Scientist: The target is the ABM domain-containing protein from Acetobacter.
Target sequence: MSEEITVVAFVKAKPGAEQQVADAMKGCVAPTRQEAGNLSYVPQKDQDDPQTFVFVERWVSRQSLNEHMETPHFKAMIASVQDLLDAPVTVHVLKPLAGV
Starting antibody Fv, heavy chain (H:) then light chain (L:), each numbered sequentially: VH: EVQLQQSGPELVKPGASVKVSCKASGYTFTSYAIYWVKQNHGESLEWIAYIVPREEVVFYNQKFQGKATVTLDKSSSTAFMHLNSLTSEDSAVYYCARLQSYDRFWGQGTLVTVSA VL: QAVVTQESALTTSPGETVTLTCRSSTGAITELDAVNWVQEKPDHLFSGLIGVTNMRNPGVPARFSGSLTGDKAVLTITGAQTEDEAIYFCALLLDRRWVFGGGTKLTVL
Every structure and binding outcome discussed here is computed, not measured, so real experiments could disagree.

Scientist: I would like to learn whether the H:p.Tyr50Ala + L:p.Leu32Tyr + L:p.Arg96Ser variant is expected to keep, gain or lose binding.

Colleague: Likely to lose it, by a large margin, so the starting design remains the current lead. There, H:Tyr50 in CDR-H2 packs against target Ala36 and hydrogen-bonds to its backbone. L:Leu32 in CDR-L1 packs on target Val29, and L:Arg96 in CDR-L3 hydrogen-bonds to the backbone of target Asn38 while covering target Leu39. The variant gets no reliable predicted pose. Alanine and serine are much smaller than what they replace, which may cost contact, but the three substitutions can't be separated.

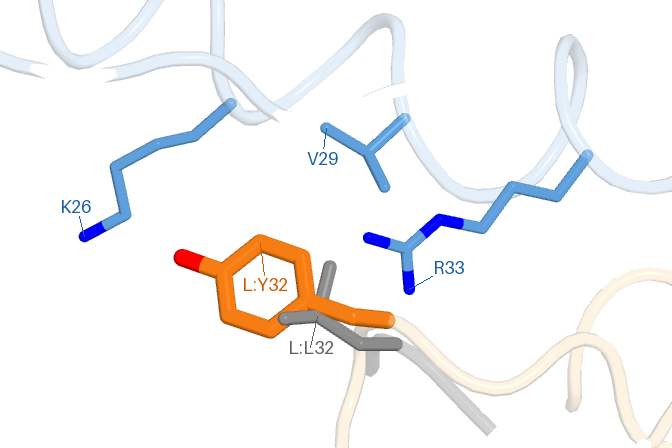
Close-up of L:p.Leu32Tyr, with the old side chain in gray, the new one in orange, and target Lys26, Val29 and Arg33 in blue. Only one of the repeated predictions is pictured each time, with dashes for its possible hydrogen bonds; the discussion ignores those that don't recur across predictions.

Scientist: Does the L:p.Arg96Met variant represent an improvement in binding?

Colleague: No, a large predicted regression, and the lead is unchanged. This substitution stands alone, so the loss belongs to position 96. Methionine is long enough to reach target Leu39, but it has no charged, hydrogen-bonding end to replace arginine's link to the Asn38 backbone. That is the likely reason, though the variant's own pose is too uncertain to confirm it.

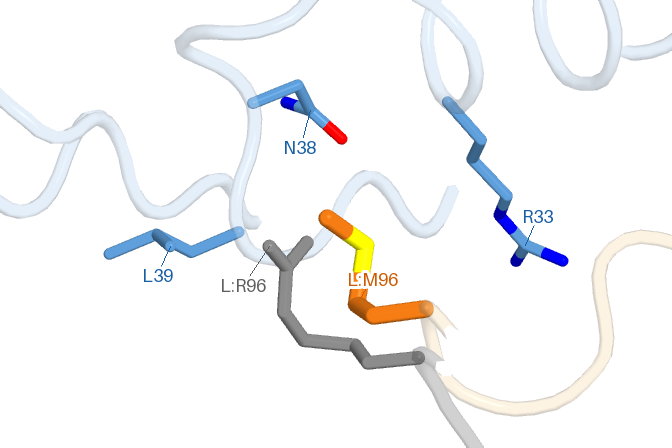
Close-up of L:p.Arg96Met, with target Arg33, Asn38 and Leu39.

Scientist: Classify the effect of H:p.Tyr35Phe + L:p.Val52Ala + L:p.Arg96Phe on binding: increased, decreased or unchanged?

Colleague: Decreased, and strongly, according to the predictions; the lead stands. H:Tyr35 in CDR-H1 only grazes target Gln34 and Ala36, while L:Val52 in CDR-L2 packs on target Pro31. L:Arg96 is replaced again, this time by an aromatic residue that can't make arginine's polar contact. That fits the methionine result, but the other two substitutions may share the blame.

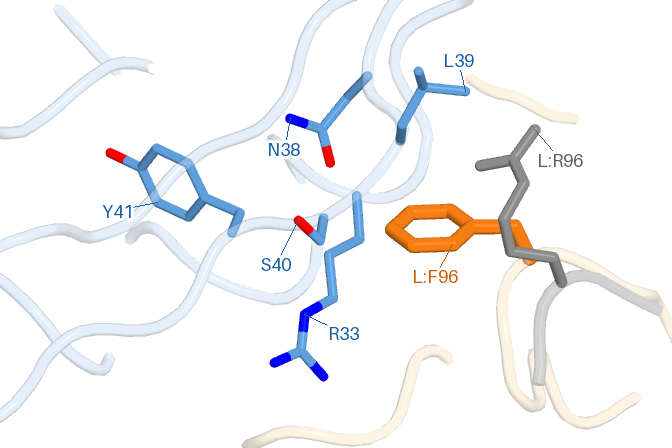
Close-up of L:p.Arg96Phe, with target Arg33, Asn38, Leu39, Ser40 and Tyr41.

Scientist: Before I put H:p.Ser101Tyr + L:p.Leu32Phe + L:p.Arg97Asn on the order sheet, tell me: does it hurt binding?

Colleague: No, it is predicted to help, and all three substitutions carry forward into a new lead. H:Ser101 in CDR-H3 has only marginal contact with the target; H:Tyr101 packs on target Glu35 and Thr71. L:Phe32 keeps leucine's contact with target Val29 and adds Lys26. L:97 has no steady target contact before or after. The larger aromatic side chains plausibly cover more surface, but the gain can't be assigned to any one substitution.

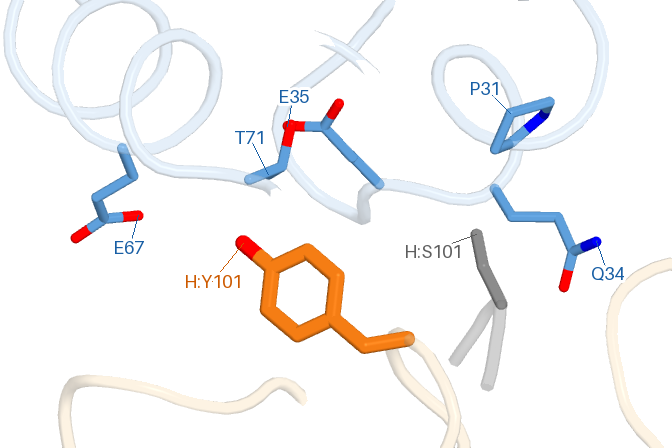
Close-up of H:p.Ser101Tyr, with target Pro31, Gln34, Glu35, Glu67 and Thr71.

Scientist: Does H:p.Arg54Gln + H:p.Phe59Leu + L:p.Asn36Ser do anything to binding at all?

Colleague: Yes, it is predicted to weaken it greatly, so none of it is kept. In the lead, H:Arg54 forms a salt bridge with target Glu67 and packs on Gln63. H:Phe59, also in CDR-H2, packs on target Leu39 and Val60, and L:Asn36 in CDR-L1 hydrogen-bonds to target Gln34. The variant has no dependable pose. Glutamine is uncharged and can't form that salt bridge, a plausible part of the loss, though the trio doesn't isolate it.

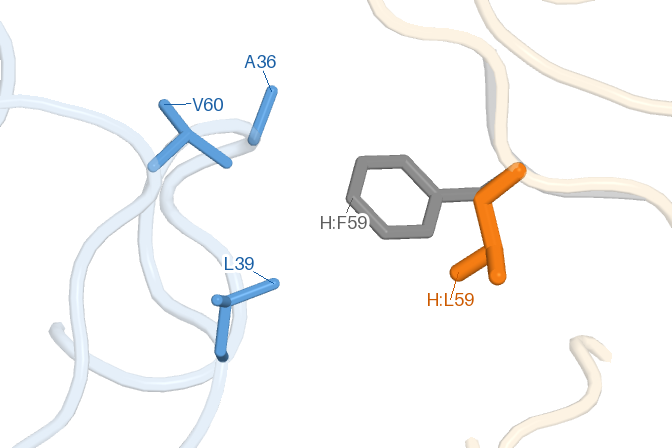
Close-up of H:p.Phe59Leu, the variant laid onto the earlier design's pose, with target Ala36, Leu39 and Val60.

Scientist: Summarise the binding consequence of the H:p.Arg104Ala variant.

Colleague: Enhanced binding, by prediction, and H:Ala104 joins the current lead. In CDR-H3, H:Arg104 hydrogen-bonds to target Gln34, whereas alanine makes no steady target contact. The contacts alone would suggest a loss, so they don't explain the gain. The most they allow is that this hydrogen bond is dispensable.

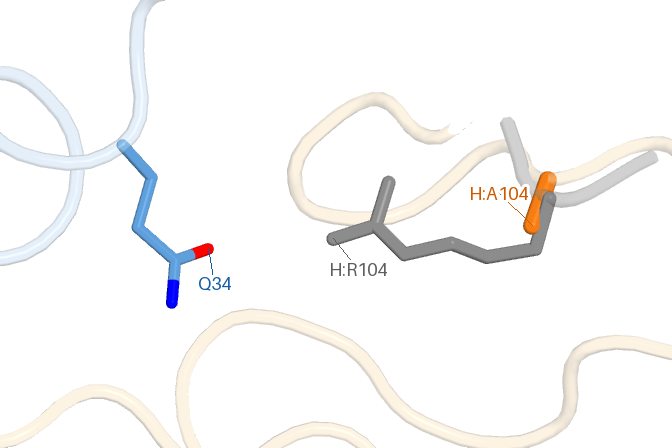
Close-up of H:p.Arg104Ala, with target Gln34.

Scientist: Is the L:p.Leu93Phe variant expected to keep, gain or lose binding?

Colleague: Likely to lose some, so leucine stays. L:Leu93 in CDR-L3 lies at the edge of target Arg33 and Gln34. Phenylalanine packs properly on Arg33, yet H:Tyr50 loses its hydrogen bond to the Ala36 backbone. Perhaps the bulkier ring gains its local contact by disturbing the fit elsewhere.

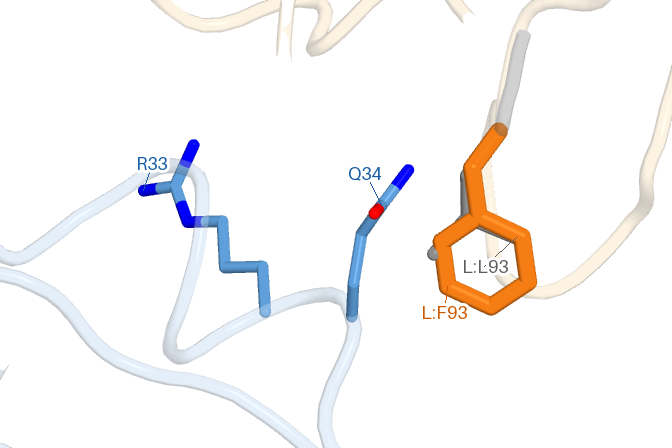
Close-up of L:p.Leu93Phe, with target Arg33 and Gln34.

Scientist: Does H:p.Tyr101Asp + L:p.Phe32Leu + L:p.Asn97Arg represent an improvement over the current lead?

Colleague: No, a predicted regression, and the lead holds. H:Asp101 drops the packing that H:Tyr101 has on target Glu35 and His73, while neighbouring H:Tyr102 gains packing on target Pro72. On the light chain, L:Leu32 keeps Val29 but gives up Lys26, and L:97 still has no steady contact. The smaller L:32 side chain may contribute, but the variant doesn't show which substitution does the damage.

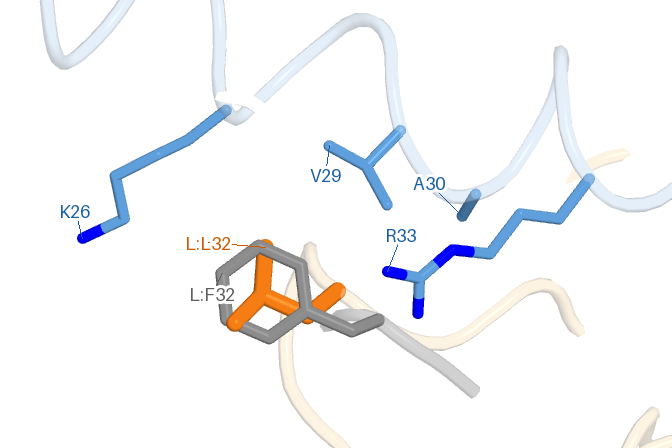
Close-up of L:p.Phe32Leu, with target Lys26, Val29, Ala30 and Arg33.

Scientist: Classify the effect of L:p.Asn36Gly: increased, decreased or unchanged binding?

Colleague: Decreased in the predictions, so asparagine is retained. L:Asn36 has only light contact with target Gln34 in this pose, and glycine has none that lasts. Two other links also vanish: H:Tyr50 to the Ala36 backbone, and the hydrogen bond from the backbone of L:Ala34 to Gln34. Glycine has no side chain and is unusually flexible, which might loosen the CDR-L1 loop.

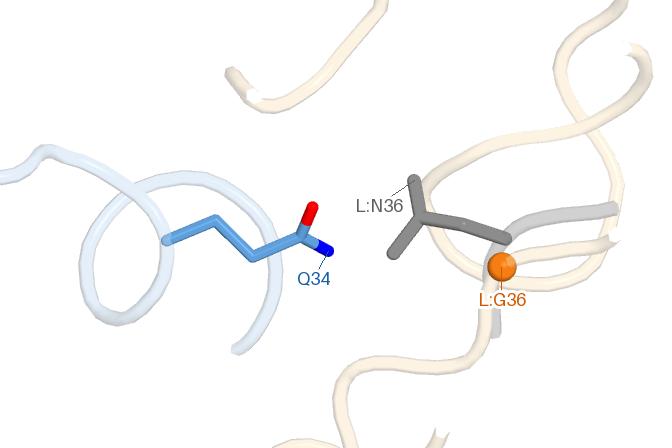
Close-up of L:p.Asn36Gly, with target Gln34.

Scientist: Before H:p.Tyr50Ile + H:p.Tyr102Trp + L:p.Glu31Ile goes on the order sheet: does it hurt binding?

Colleague: Yes, predicted binding suffers badly, and the lead is untouched. H:Tyr50 is the one with well-defined contacts, packing on target Ala36 and hydrogen-bonding to its backbone. H:Tyr102 has no steady contact in this lead, and L:Glu31 merely skims target Lys26 and Ala30. Isoleucine's side chain can't hydrogen-bond, so H:50 is a reasonable suspect, but only a suspect: the substitutions came together and the pose is unreliable.

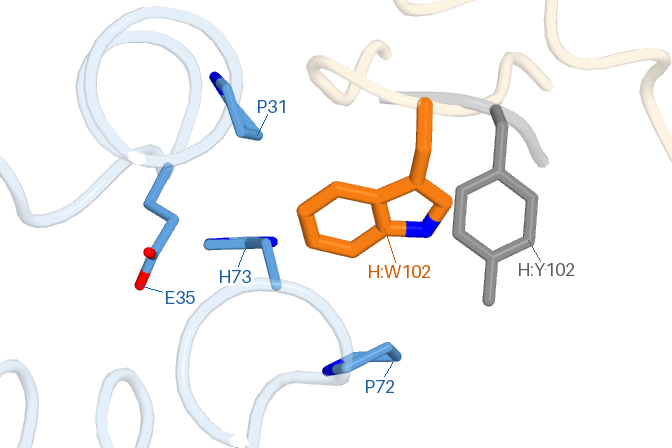
Close-up of H:p.Tyr102Trp, the variant laid onto the earlier design's pose, with target Pro31, Glu35, Pro72 and His73.

Scientist: Does H:p.Phe59Trp + L:p.Phe32Tyr + L:p.Asn36Arg do anything to binding?

Colleague: Not really; it is predicted to be about neutral, so the lead isn't replaced. The binder does settle into a different pose, however. H:Trp59 loses phenylalanine's packing on target Leu39 and Val60, and L:Arg36 has no steady contact. L:Tyr32 hydrogen-bonds to the backbone of target Ala24 and packs on Gly27, Cys28, His73 and Met77. New contacts may offset lost ones, but with the pose changed, this says little about each position in the original arrangement.

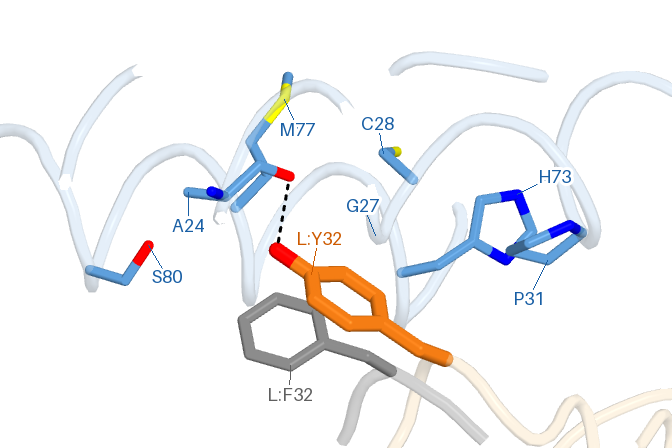
Close-up of L:p.Phe32Tyr, the old binder laid onto the new pose, with target Ala24, Gly27, Cys28, Pro31, His73, Met77 and Ser80.

Scientist: Summarise the binding consequence of H:p.Glu55Arg + L:p.Ala34Gly + L:p.Trp98His.

Colleague: Greatly reduced binding, as predicted, and nothing is carried over. In CDR-H2, H:Glu55 hydrogen-bonds to target Ser61 and Ser64 and packs on Val60. L:Ala34 packs on target Ala30 and Gln34, with a backbone hydrogen bond to Gln34, and L:Trp98 in CDR-L3 packs on Gln34 too. Arginine reverses the charge at H:55, which may matter, but all three sites are in contact and any could be responsible.

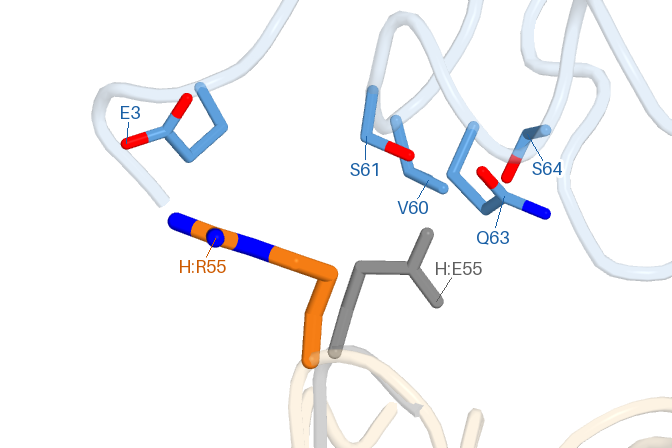
Close-up of H:p.Glu55Arg, the variant laid onto the earlier design's pose, with target Glu3, Val60, Ser61, Gln63 and Ser64.

Scientist: Is the H:p.Glu55Thr variant expected to keep, gain or lose binding?

Colleague: Likely to lose a great deal, so glutamate stays in the lead. Here position 55 is changed by itself. Threonine can still hydrogen-bond, but it is shorter and uncharged, so it probably can't replace glutamate's contacts with target Ser61 and Ser64. No trustworthy pose emerges to show what it does instead.

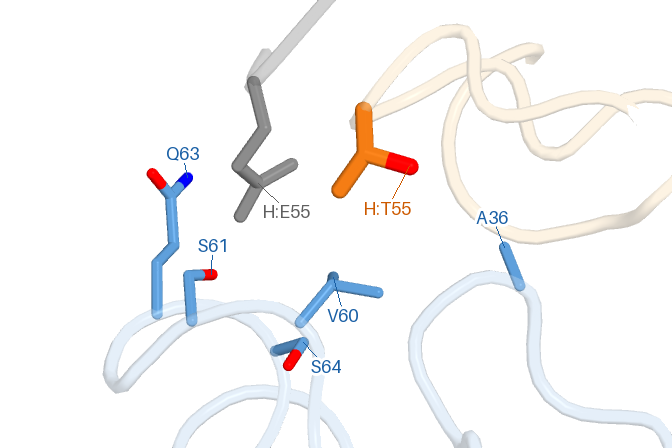
Close-up of H:p.Glu55Thr, with target Ala36, Val60, Ser61, Gln63 and Ser64.

Scientist: Does H:p.Phe29Ser + H:p.Tyr101Asp + L:p.Asn57Leu represent an improvement?

Colleague: Yes, a predicted improvement, and all three substitutions enter the new lead. H:29 in CDR-H1 and L:57 in CDR-L2 have no steady target contact before or after. H:Asp101 again gives up tyrosine's packing on target Glu35 and His73, but H:Tyr102 now packs on Pro72 and His73 and hydrogen-bonds to the His73 backbone. Replacing the bulky H:Tyr101 may leave room for its neighbour, though the credit remains shared.

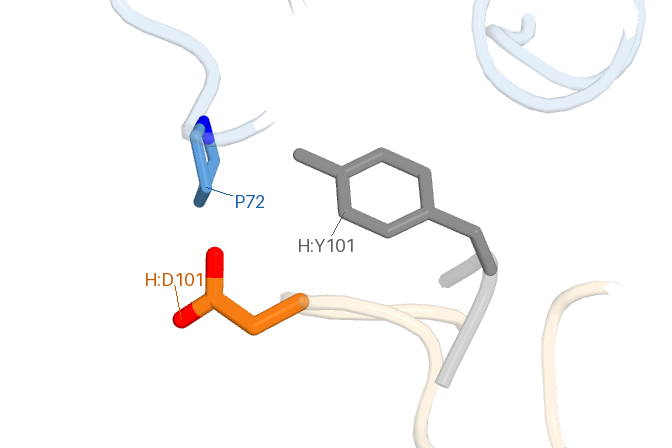
Close-up of H:p.Tyr101Asp, the old binder laid onto the new pose, with target Pro72.

Scientist: Classify the effect of L:p.Asn36Glu: increased, decreased or unchanged?

Colleague: Decreased, by prediction, so L:Asn36 remains. Both side chains hydrogen-bond to target Gln34, so the listed contacts don't explain the drop. Glutamate is longer and negatively charged, but whether either property is to blame is unclear.

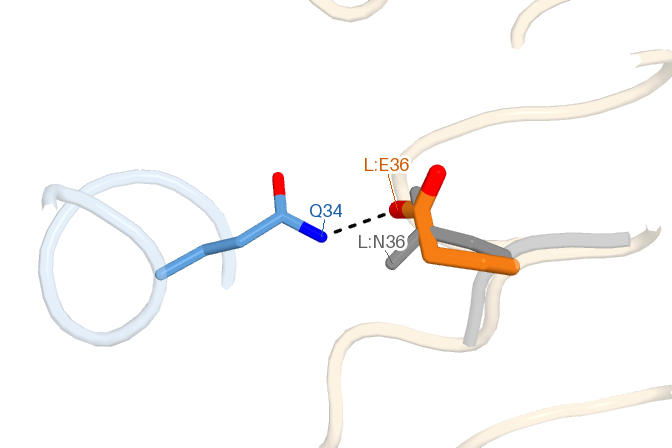
Close-up of L:p.Asn36Glu, with target Gln34.

Scientist: Before L:p.Val52Tyr goes on the order sheet, does it hurt binding?

Colleague: Yes, severely, according to the predictions, and valine keeps its place. L:Val52 packs on target Pro31; tyrosine does too, and adds Gln34. More contact doesn't mean better predicted binding here. The much larger ring may be hard to accommodate at this spot.

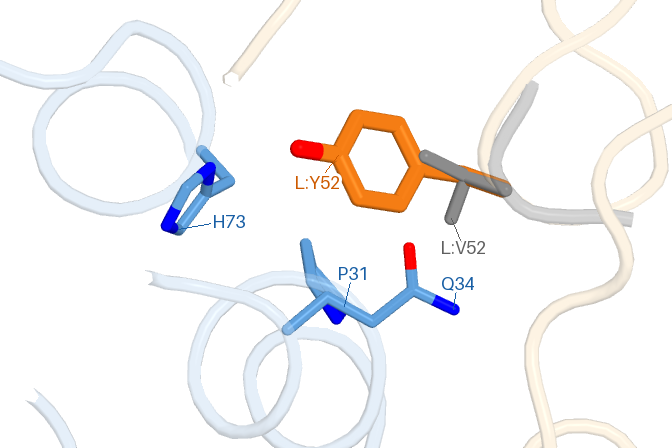
Close-up of L:p.Val52Tyr, with target Pro31, Gln34 and His73.

Scientist: Which design stands as the overall best?

Colleague: The lead with H:p.Phe29Ser + H:p.Ser101Asp + H:p.Arg104Ala + L:p.Leu32Phe + L:p.Asn57Leu + L:p.Arg97Asn relative to the start. It is predicted to bind far better than the starting design.
Final design: VH: EVQLQQSGPELVKPGASVKVSCKASGYTSTSYAIYWVKQNHGESLEWIAYIVPREEVVFYNQKFQGKATVTLDKSSSTAFMHLNSLTSEDSAVYYCARLQDYDAFWGQGTLVTVSA VL: QAVVTQESALTTSPGETVTLTCRSSTGAITEFDAVNWVQEKPDHLFSGLIGVTNMRLPGVPARFSGSLTGDKAVLTITGAQTEDEAIYFCALLLDRNWVFGGGTKLTVL

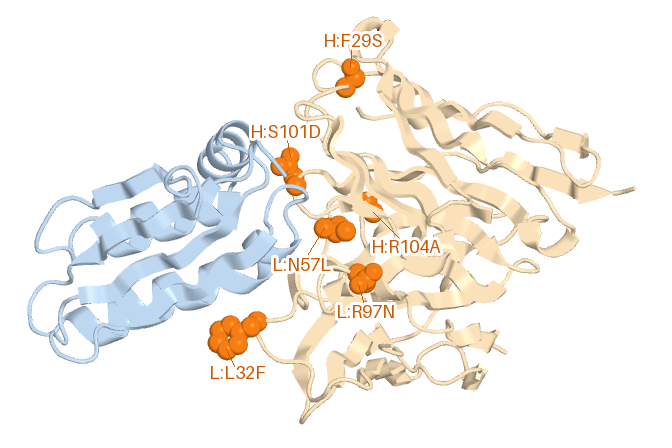
The whole final complex, target in pale blue and binder in pale orange, with side chains that differ from the start as orange spheres.

Scientist: So what does this target want from a binder?

Colleague: The predictions favor a polar and charged CDR-H2. H:Glu55 has the clearest case, since threonine alone is very costly there; it serves target Ser61 and Ser64. H:Arg54 pairs with Glu67, H:Tyr50 meets Ala36, and H:Phe59 covers Leu39 and Val60. Those three are worth keeping, but they were only changed in combinations.

On the light chain, keep L:Arg96: methionine alone is very costly, and serine and phenylalanine appear only in failing combinations. Its hydrogen bond to Asn38 isn't seen in the final pose, where it packs on Leu39, so that bond may not be the whole story. Keep L:Asn36 beside Gln34, avoiding glycine and glutamate. Pro31 favors a compact L:Val52 over tyrosine, and L:Leu93 is better left without a larger ring. Phenylalanine at L:32 suits Lys26 and Val29, while L:Ala34 and L:Trp98 both meet Gln34; the evidence at these three comes only from combinations.

In CDR-H3, H:Arg104 is better as alanine, and H:Tyr102 can engage Pro72 and His73. H:101 is unsettled: tyrosine and aspartate each appear in an improved combination, and aspartate in a worse one too. Above all, avoid judging a substitution by added contacts alone: L:Phe93 and L:Tyr52 both gain some, yet are predicted to bind worse.